A phenylalanine sat near the middle of the site, on a strand among valines, alanines and a leucine, with acidic side chains around the rim. It belonged to our target, the ATP synthase epsilon chain from Bifidobacteriaceae, and facing it was a helical minibinder of 81 residues. Every structure and outcome here was computed, by predicting the complex and scoring its interface, and none was measured.

The target sequence: MASEKPTMKVNIVAADRPIWSGTAYSVIIPASNGQMGILPEHEPVLTVIEHGSVRVKSTSGHQHVFTVTDGFAAFDSNSLTVAVERCTDDEEPQDAADSGASAGSGASADAE

The starting binder: NNHALLAAAGNKYGLMFYREAKRRFSPEMSEKDIKELAKEMAERLFREMRKFGVSKRDAKRMAKKFRRNLAIVLRDEKAQN

The two are predicted to dock like this:
Amino acid sequence: MASEKPTMKVNIVAADRPIWSGTAYSVIIPASNGQMGILPEHEPVLTVIEHGSVRVKSTSGHQHVFTVTDGFAAFDSNSLTVAVERCTDDEEPQDAADSGASAGSGASADAE
Amino acid sequence: NNHALLAAAGNKYGLMFYREAKRRFSPEMSEKDIKELAKEMAERLFREMRKFGVSKRDAKRMAKKFRRNLAIVLRDEKAQN
Repeated sequence: MASEKPTMKVNIVAADRPIWSGTAYSVIIPASNGQMGILPEHEPVLTVIEHGSVRVKSTSGHQHVFTVTDGFAAFDSNSLTVAVERCTDDEEPQDAADSGASAGSGASADAE
Repeated sequence: NNHALLAAAGNKYGLMFYREAKRRFSPEMSEKDIKELAKEMAERLFREMRKFGVSKRDAKRMAKKFRRNLAIVLRDEKAQN
């Protein structure tokens, strides 16, 4: 374990599909009273998510932004779960090239 | 109005019943079982929020959101196992 900053597990899921999972240094969620920052070892919490952006600073060095509607976020046992009704991938990872890669990127279903 | 109270009660009691749902969840549960568990937790959340002073309308609205999102979480957890 490098001497690093603490990390947390993150799972983002929509009603119709998984969106993203991994480890992160921080997540900002659009809570009902404004943006809320979640850091590793945050106090346990469950809060409603409004329409807005979930911003993830992943341990891979990427920053992901997901536009979401109507959901909740639950943090417990150093794990953040974000469950939402819908997620649109209309924003790109921040440290990728500035191309509009998210549009149409789901073509061929990533052969996943 | 009582939206701030809704958020506070939702945090406290929502977390309580989220944790209980996670404890009772089993990957062998059918989708029907998952929906029933989420419904049960949401009904208990509704009752605690009403005791806390949240209006019936707001408590019902929150419980409905909680029910749907908890079911999403549990279905995802089942799919991962």

The binder met the site with helices 1 and 3, and its Y18, F66, N69 and V73 gathered around that phenylalanine, the target's F72. Both chains had an N11 and a D76, so keep an eye on whose is meant. Each trial was made on, and compared with, the best design so far, which I'll call the template.

Trial 1 made I72Y/D76P in helix 3, and the pair was predicted to bind far worse. The isoleucine had rested on the target's V13, A15 and A83, of which tyrosine kept only A15. The aspartate had hydrogen-bonded to the target's N11 and lain against V13, whereas proline made no lasting contact. Proline also tends to disrupt helices, but we couldn't divide the blame between the edits.

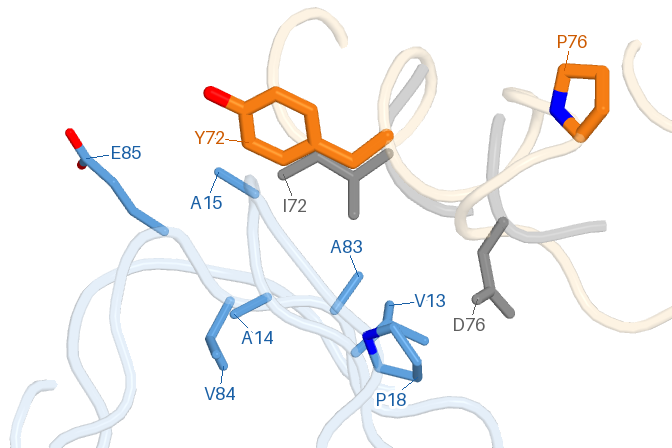
Binder edits I72Y/D76P beside target V13, A15 and A83, with old side chains in gray, new ones in orange and target residues in blue. Dashes in these pictures mark polar contacts in a single prediction; the text counts only contacts that most of the models share.

In trial 2, N11Q/R19L in helix 1 scored far below the template. The binder's asparagine had sat against target V45 and hydrogen-bonded to the backbone of L46; the longer glutamine bonded to T47 instead. The arginine had touched target P44 and formed a salt bridge with target D76. Leucine still met that aspartate but had no charge to offer it. Either change could have been costly.

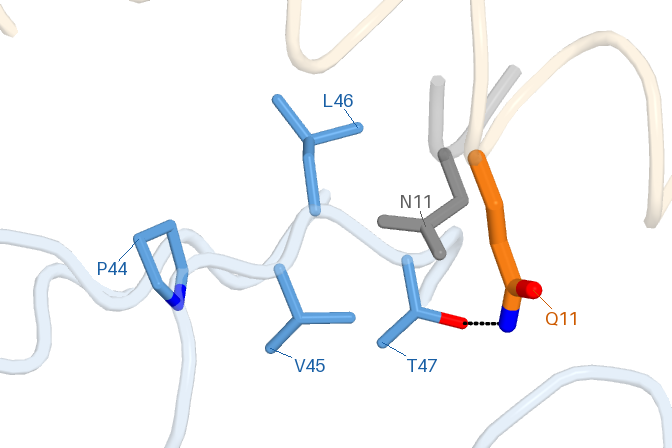
Binder edit N11Q with target P44, V45, L46 and T47.

Trial 3 took N11L alone, and the calculation strongly disfavored it. Leucine is close to asparagine in size, yet it only grazed target V45 and L46, and its side chain cannot make a hydrogen bond. I'd infer that even among hydrophobic neighbors, this position needed a short polar group to meet the edge of the target's strand.

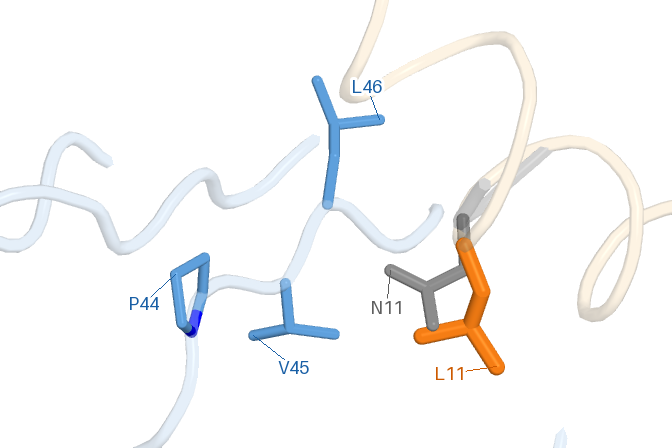
Binder edit N11L with target P44, V45 and L46.

Y18L, in helix 1, was trial 4, and it was predicted to bind worse. The tyrosine ring had covered target L46, F72 and A74, while leucine just brushed L46 and A74. Elsewhere, binder R68 settled against target E85, and binder R19 lost its close fit against target D76. The smaller side chain probably couldn't span this broad hydrophobic patch.

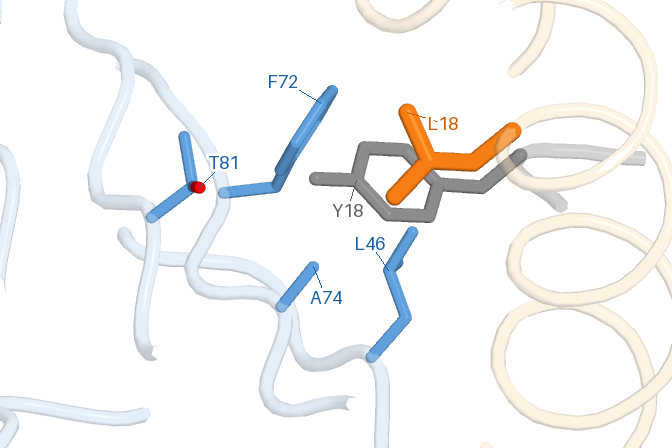
Binder edit Y18L with target L46, F72, A74 and T81.

Trial 5, L15K in helix 1, was predicted to be severely damaging. The leucine had lain on target P44 and V45. With lysine, the prediction gave no reliable placement for the binder, so there were no new contacts to read. A charge forced against nonpolar surface was a plausible cause, but only a guess.

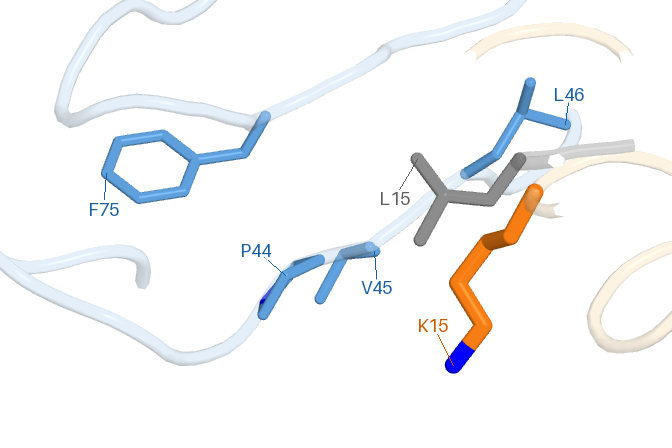
Binder edit L15K with target P44, V45, L46 and F75.

Trial 6 paired Y18S in helix 1 with R68N in helix 3, and was far inferior by the score. Serine held on to none of the tyrosine's hydrophobic partners, and the short, neutral asparagine hardly reached target E85, where arginine had made a salt bridge. That agreed with a need for a ring at 18, though it didn't tell us what the salt bridge alone was worth.

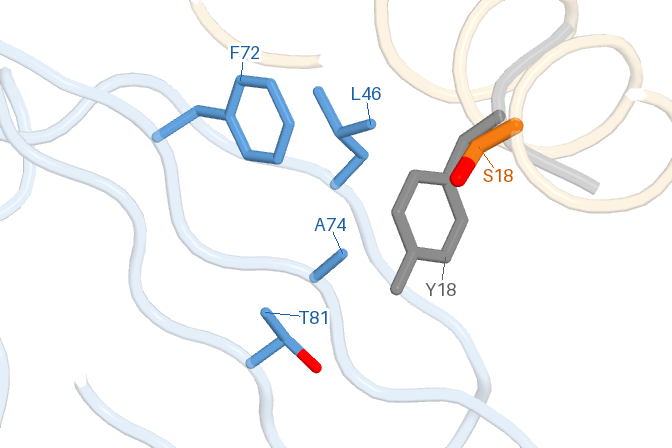
Binder edit Y18S with target L46, F72, A74 and T81.

With D76L in helix 3, trial 7 was predicted to bind much worse. Leucine stayed against target V13 but gave up the hydrogen bond to target N11, and binder I72 slipped off target A83. Hydrophobic contact apparently couldn't stand in for the polar bond, which the earlier proline had also lacked.

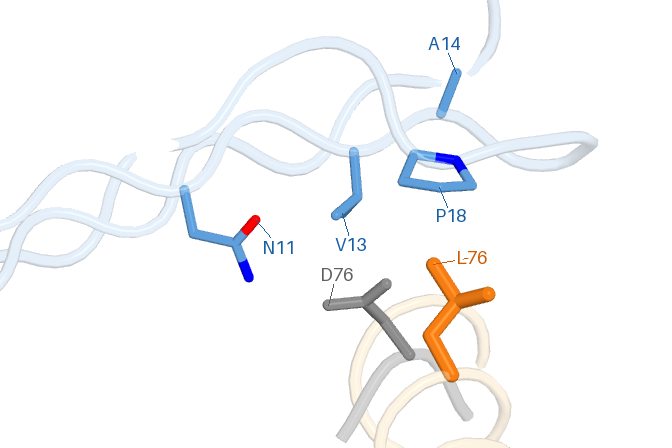
Binder edit D76L with target N11, V13, A14 and P18.

Trial 8 was I72M, also in helix 3, and it scored well below the template. Methionine kept target A15 but traded V13 and A83 for A14 and V84. It was still hydrophobic and still in contact, so the likely problem was shape: a long, flexible chain lay differently from the compact, branched isoleucine.

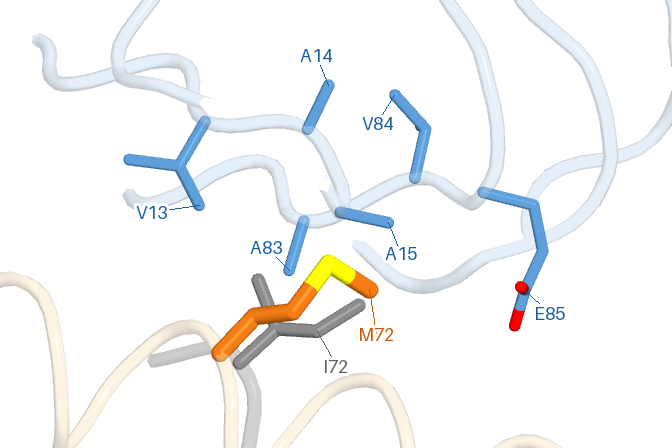
Binder edit I72M with target V13, A14, A15, A83, V84 and E85.

In trial 9, G10F in helix 1 was predicted to bind better. Glycine, with no side chain, had scarcely met target L46. Phenylalanine reached along L46, T47 and V48, presumably covering strand surface that had been left open, and replacing glycine may also have steadied the helix. This design became the template.

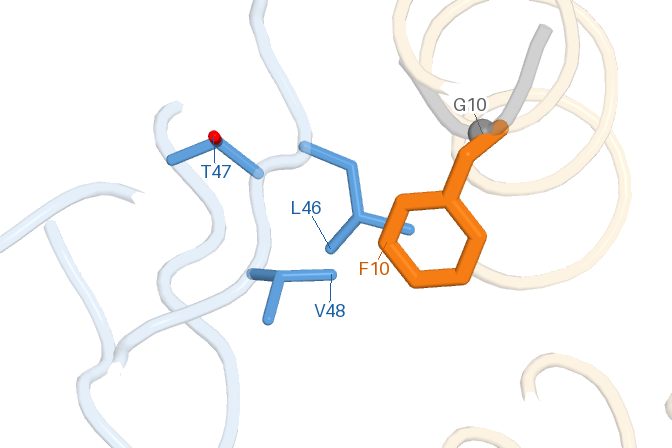
Binder edit G10F with target L46, T47 and V48.

Trial 10 changed the same position again, F10L, and scored about level with the new template. Leucine met the same target residues, L46, T47 and V48. Binder Y18 picked up a hydrogen bond to target T81, while binder F66 lost a contact it had been making with L46. An aromatic ring seemed unnecessary here, but without a gain the template kept F10.

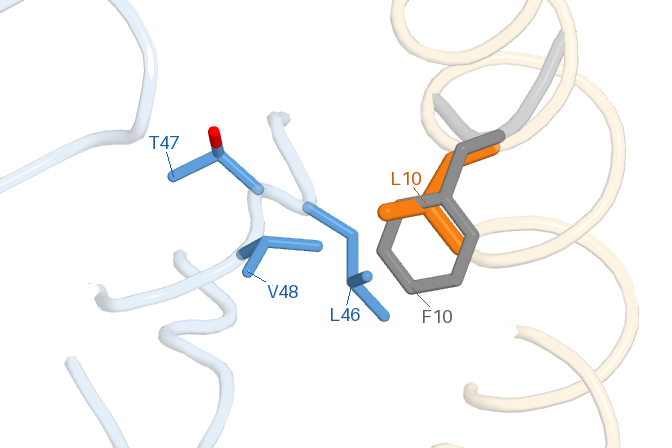
Binder edit F10L with target L46, T47 and V48.

R75K in helix 3, trial 11, was predicted to be tolerated, with little change either way. The arginine had hydrogen-bonded to the backbone of target A15, and lysine found no consistent partner. That bond evidently added little, perhaps because it lay at the margin, where water competes. The edit was not carried forward.

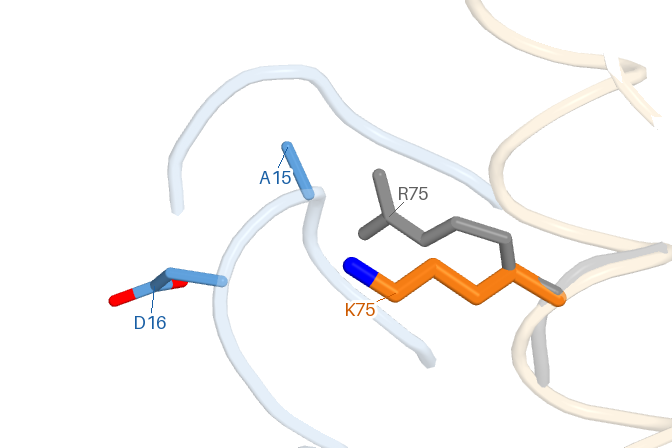
Binder edit R75K with target A15 and D16.

Trial 12 introduced I72L/V73L in helix 3, which the calculation heavily disfavored. Leucine at 72 kept target V13 and A15 but exchanged A83 for A14, and leucine at 73 met target F72 and T81 as valine had. Binder N69 gained A83, while binder Y18 came off target F72 and binder F66 off L46. These modest substitutions may have shifted how the helices sat, though neither was tested alone.

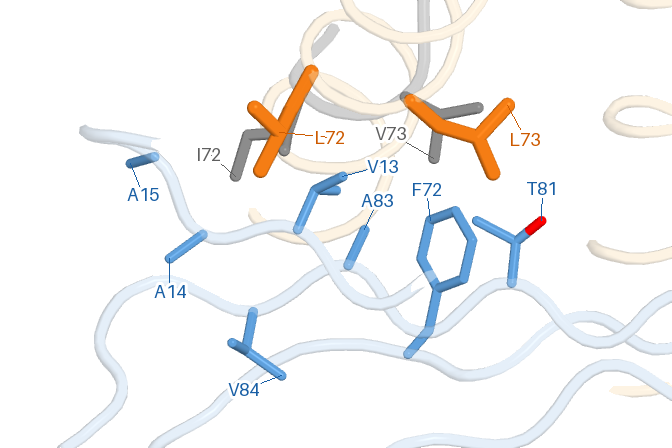
Binder edits I72L/V73L with target V13, A15, F72, T81 and A83.

For trial 13, G14W/Q80T, in helices 1 and 3 respectively, the prediction was much worse binding. The glycine had only skimmed target L46, and the glutamine target N11. After the edits, the binder could not be placed with confidence. Tryptophan may have been too large for the space, but no contacts could confirm that, and the threonine may have contributed.

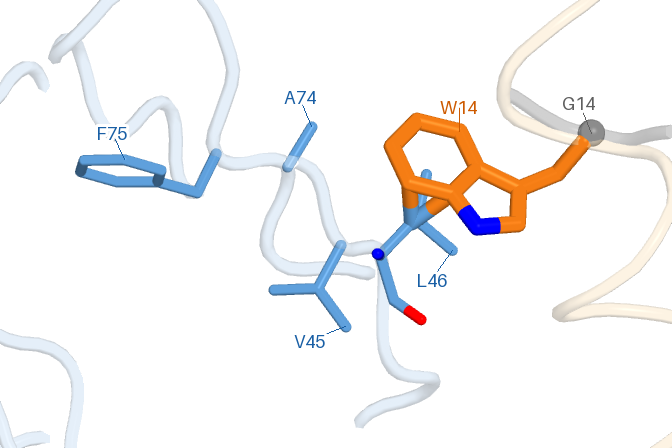
Binder edit G14W with target V45, L46, A74 and F75.

Trial 14, L15Y in helix 1, was greatly inferior by the score. Tyrosine touched target P44, V45 and L46, just as leucine did in this template, so its own contacts didn't explain the drop. One turn along the helix, however, binder R19 lost its salt bridge to target D76. Possibly the larger ring had disturbed its neighbor.

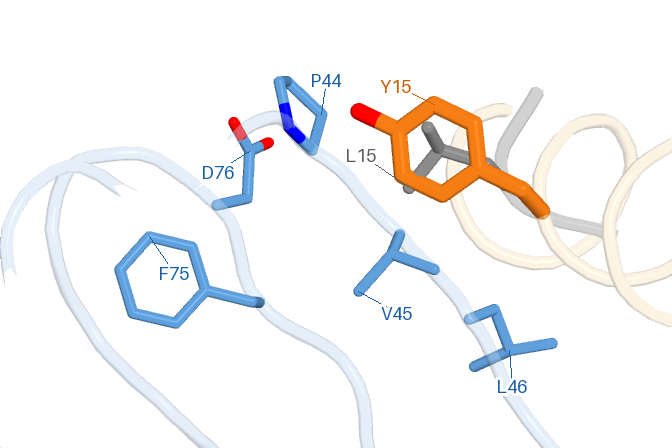
Binder edit L15Y with target P44, V45, L46, F75 and D76.

In trial 15, I72K/Q80E in helix 3 was predicted to be highly damaging. Lysine left the isoleucine's hydrophobic patch to form a salt bridge with target E85 and a hydrogen bond to the backbone of V84. Glutamate at 80 stayed as marginal to target N11 as glutamine had been. Binder N69 moved from target G71 to A83, and binder F66 lost L46. Although the edits weren't separated, the new polar bonds apparently didn't repay what was lost.

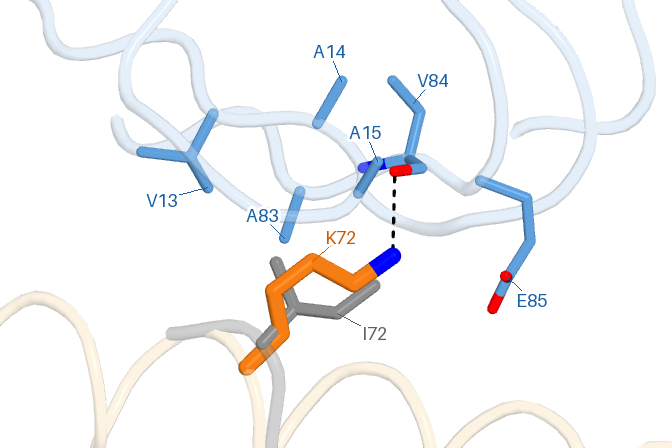
Binder edit I72K with target V13, A15, A83, V84 and E85.

Trial 16 put F66V into helix 3, and the calculation neither favored nor disfavored it to any real degree. The phenylalanine had leaned on target L46 and F72; valine only grazed F72, while binder R68 drew against target E85. So this large ring seemed dispensable, perhaps because other binder residues covered the same surface. The template kept F66.

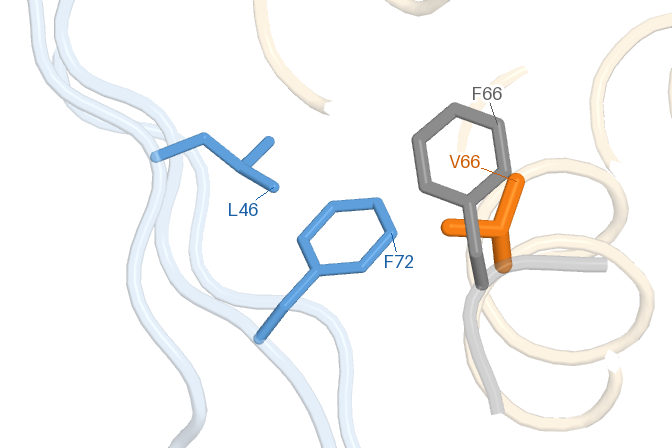
Binder edit F66V with target L46 and F72.

Trial 17, F10V/A21G in helix 1, scored above the template. Valine kept only target V48 from the phenylalanine's stretch of strand, and position 21 had no persistent target contact before or after. Binder K65 gained hydrogen bonds to the backbones of target I49 and G71, binder Y18 gained one to T81, and binder F66 lost L46. Since the Y18 and F66 changes had also accompanied F10L without benefit, the K65 bonds were the more tempting explanation. Still, neither edit could take the credit alone, and both were carried forward.

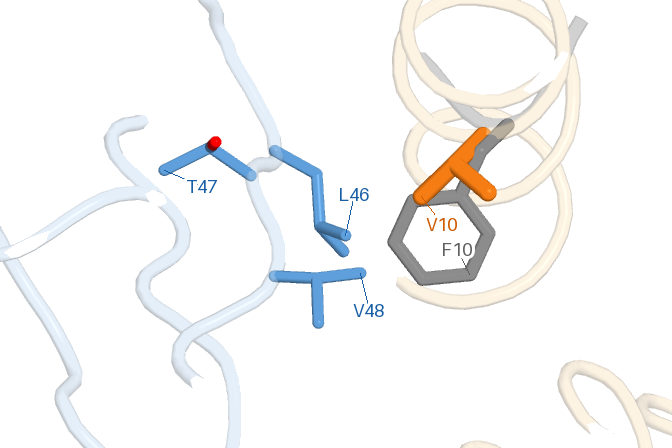
Binder edit F10V with target L46, T47 and V48.

That was the best design of the run. It differed from the start only by G10V/A21G, had a confidently modelled interface, and was predicted to bind far better than the starting binder.

Its sequence: NNHALLAAAVNKYGLMFYREGKRRFSPEMSEKDIKELAKEMAERLFREMRKFGVSKRDAKRMAKKFRRNLAIVLRDEKAQN

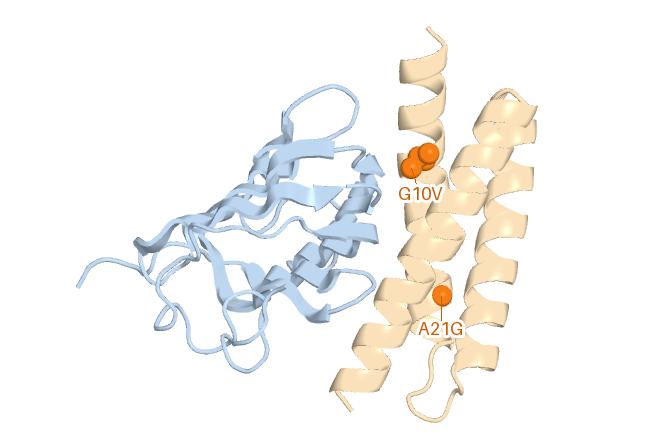
The whole final complex, with the target in pale blue, the binder in pale orange and the side chains that differ from the start as orange spheres.

So what did this target want? On binder helix 1, the predictions favored a hydrophobic side chain at 10 against target V48, an asparagine at 11 bonded to the backbone of L46, a leucine at 15 on P44 and V45, and a tyrosine at 18 across L46, F72 and A74. On helix 3, they favored isoleucine at 72, fitted to target V13, A15 and A83, and aspartate at 76, bonded to target N11. The best design also kept the binder's R19 and R68 paired with target D76 and E85, K65 bonded to target backbone, and N69 and V73 on target F72, though none of these was tested alone. Binder positions 66 and 75 tolerated the substitutions tried.

The predictions argued against swapping the polar residues at binder positions 11 and 76 for leucine, shrinking 18, adding charge or bulk at 15, or reshaping 72, and less certainly against a large residue at 14. Throughout, the calculation seemed to reward the right fit more than simply adding size or hydrophobic surface.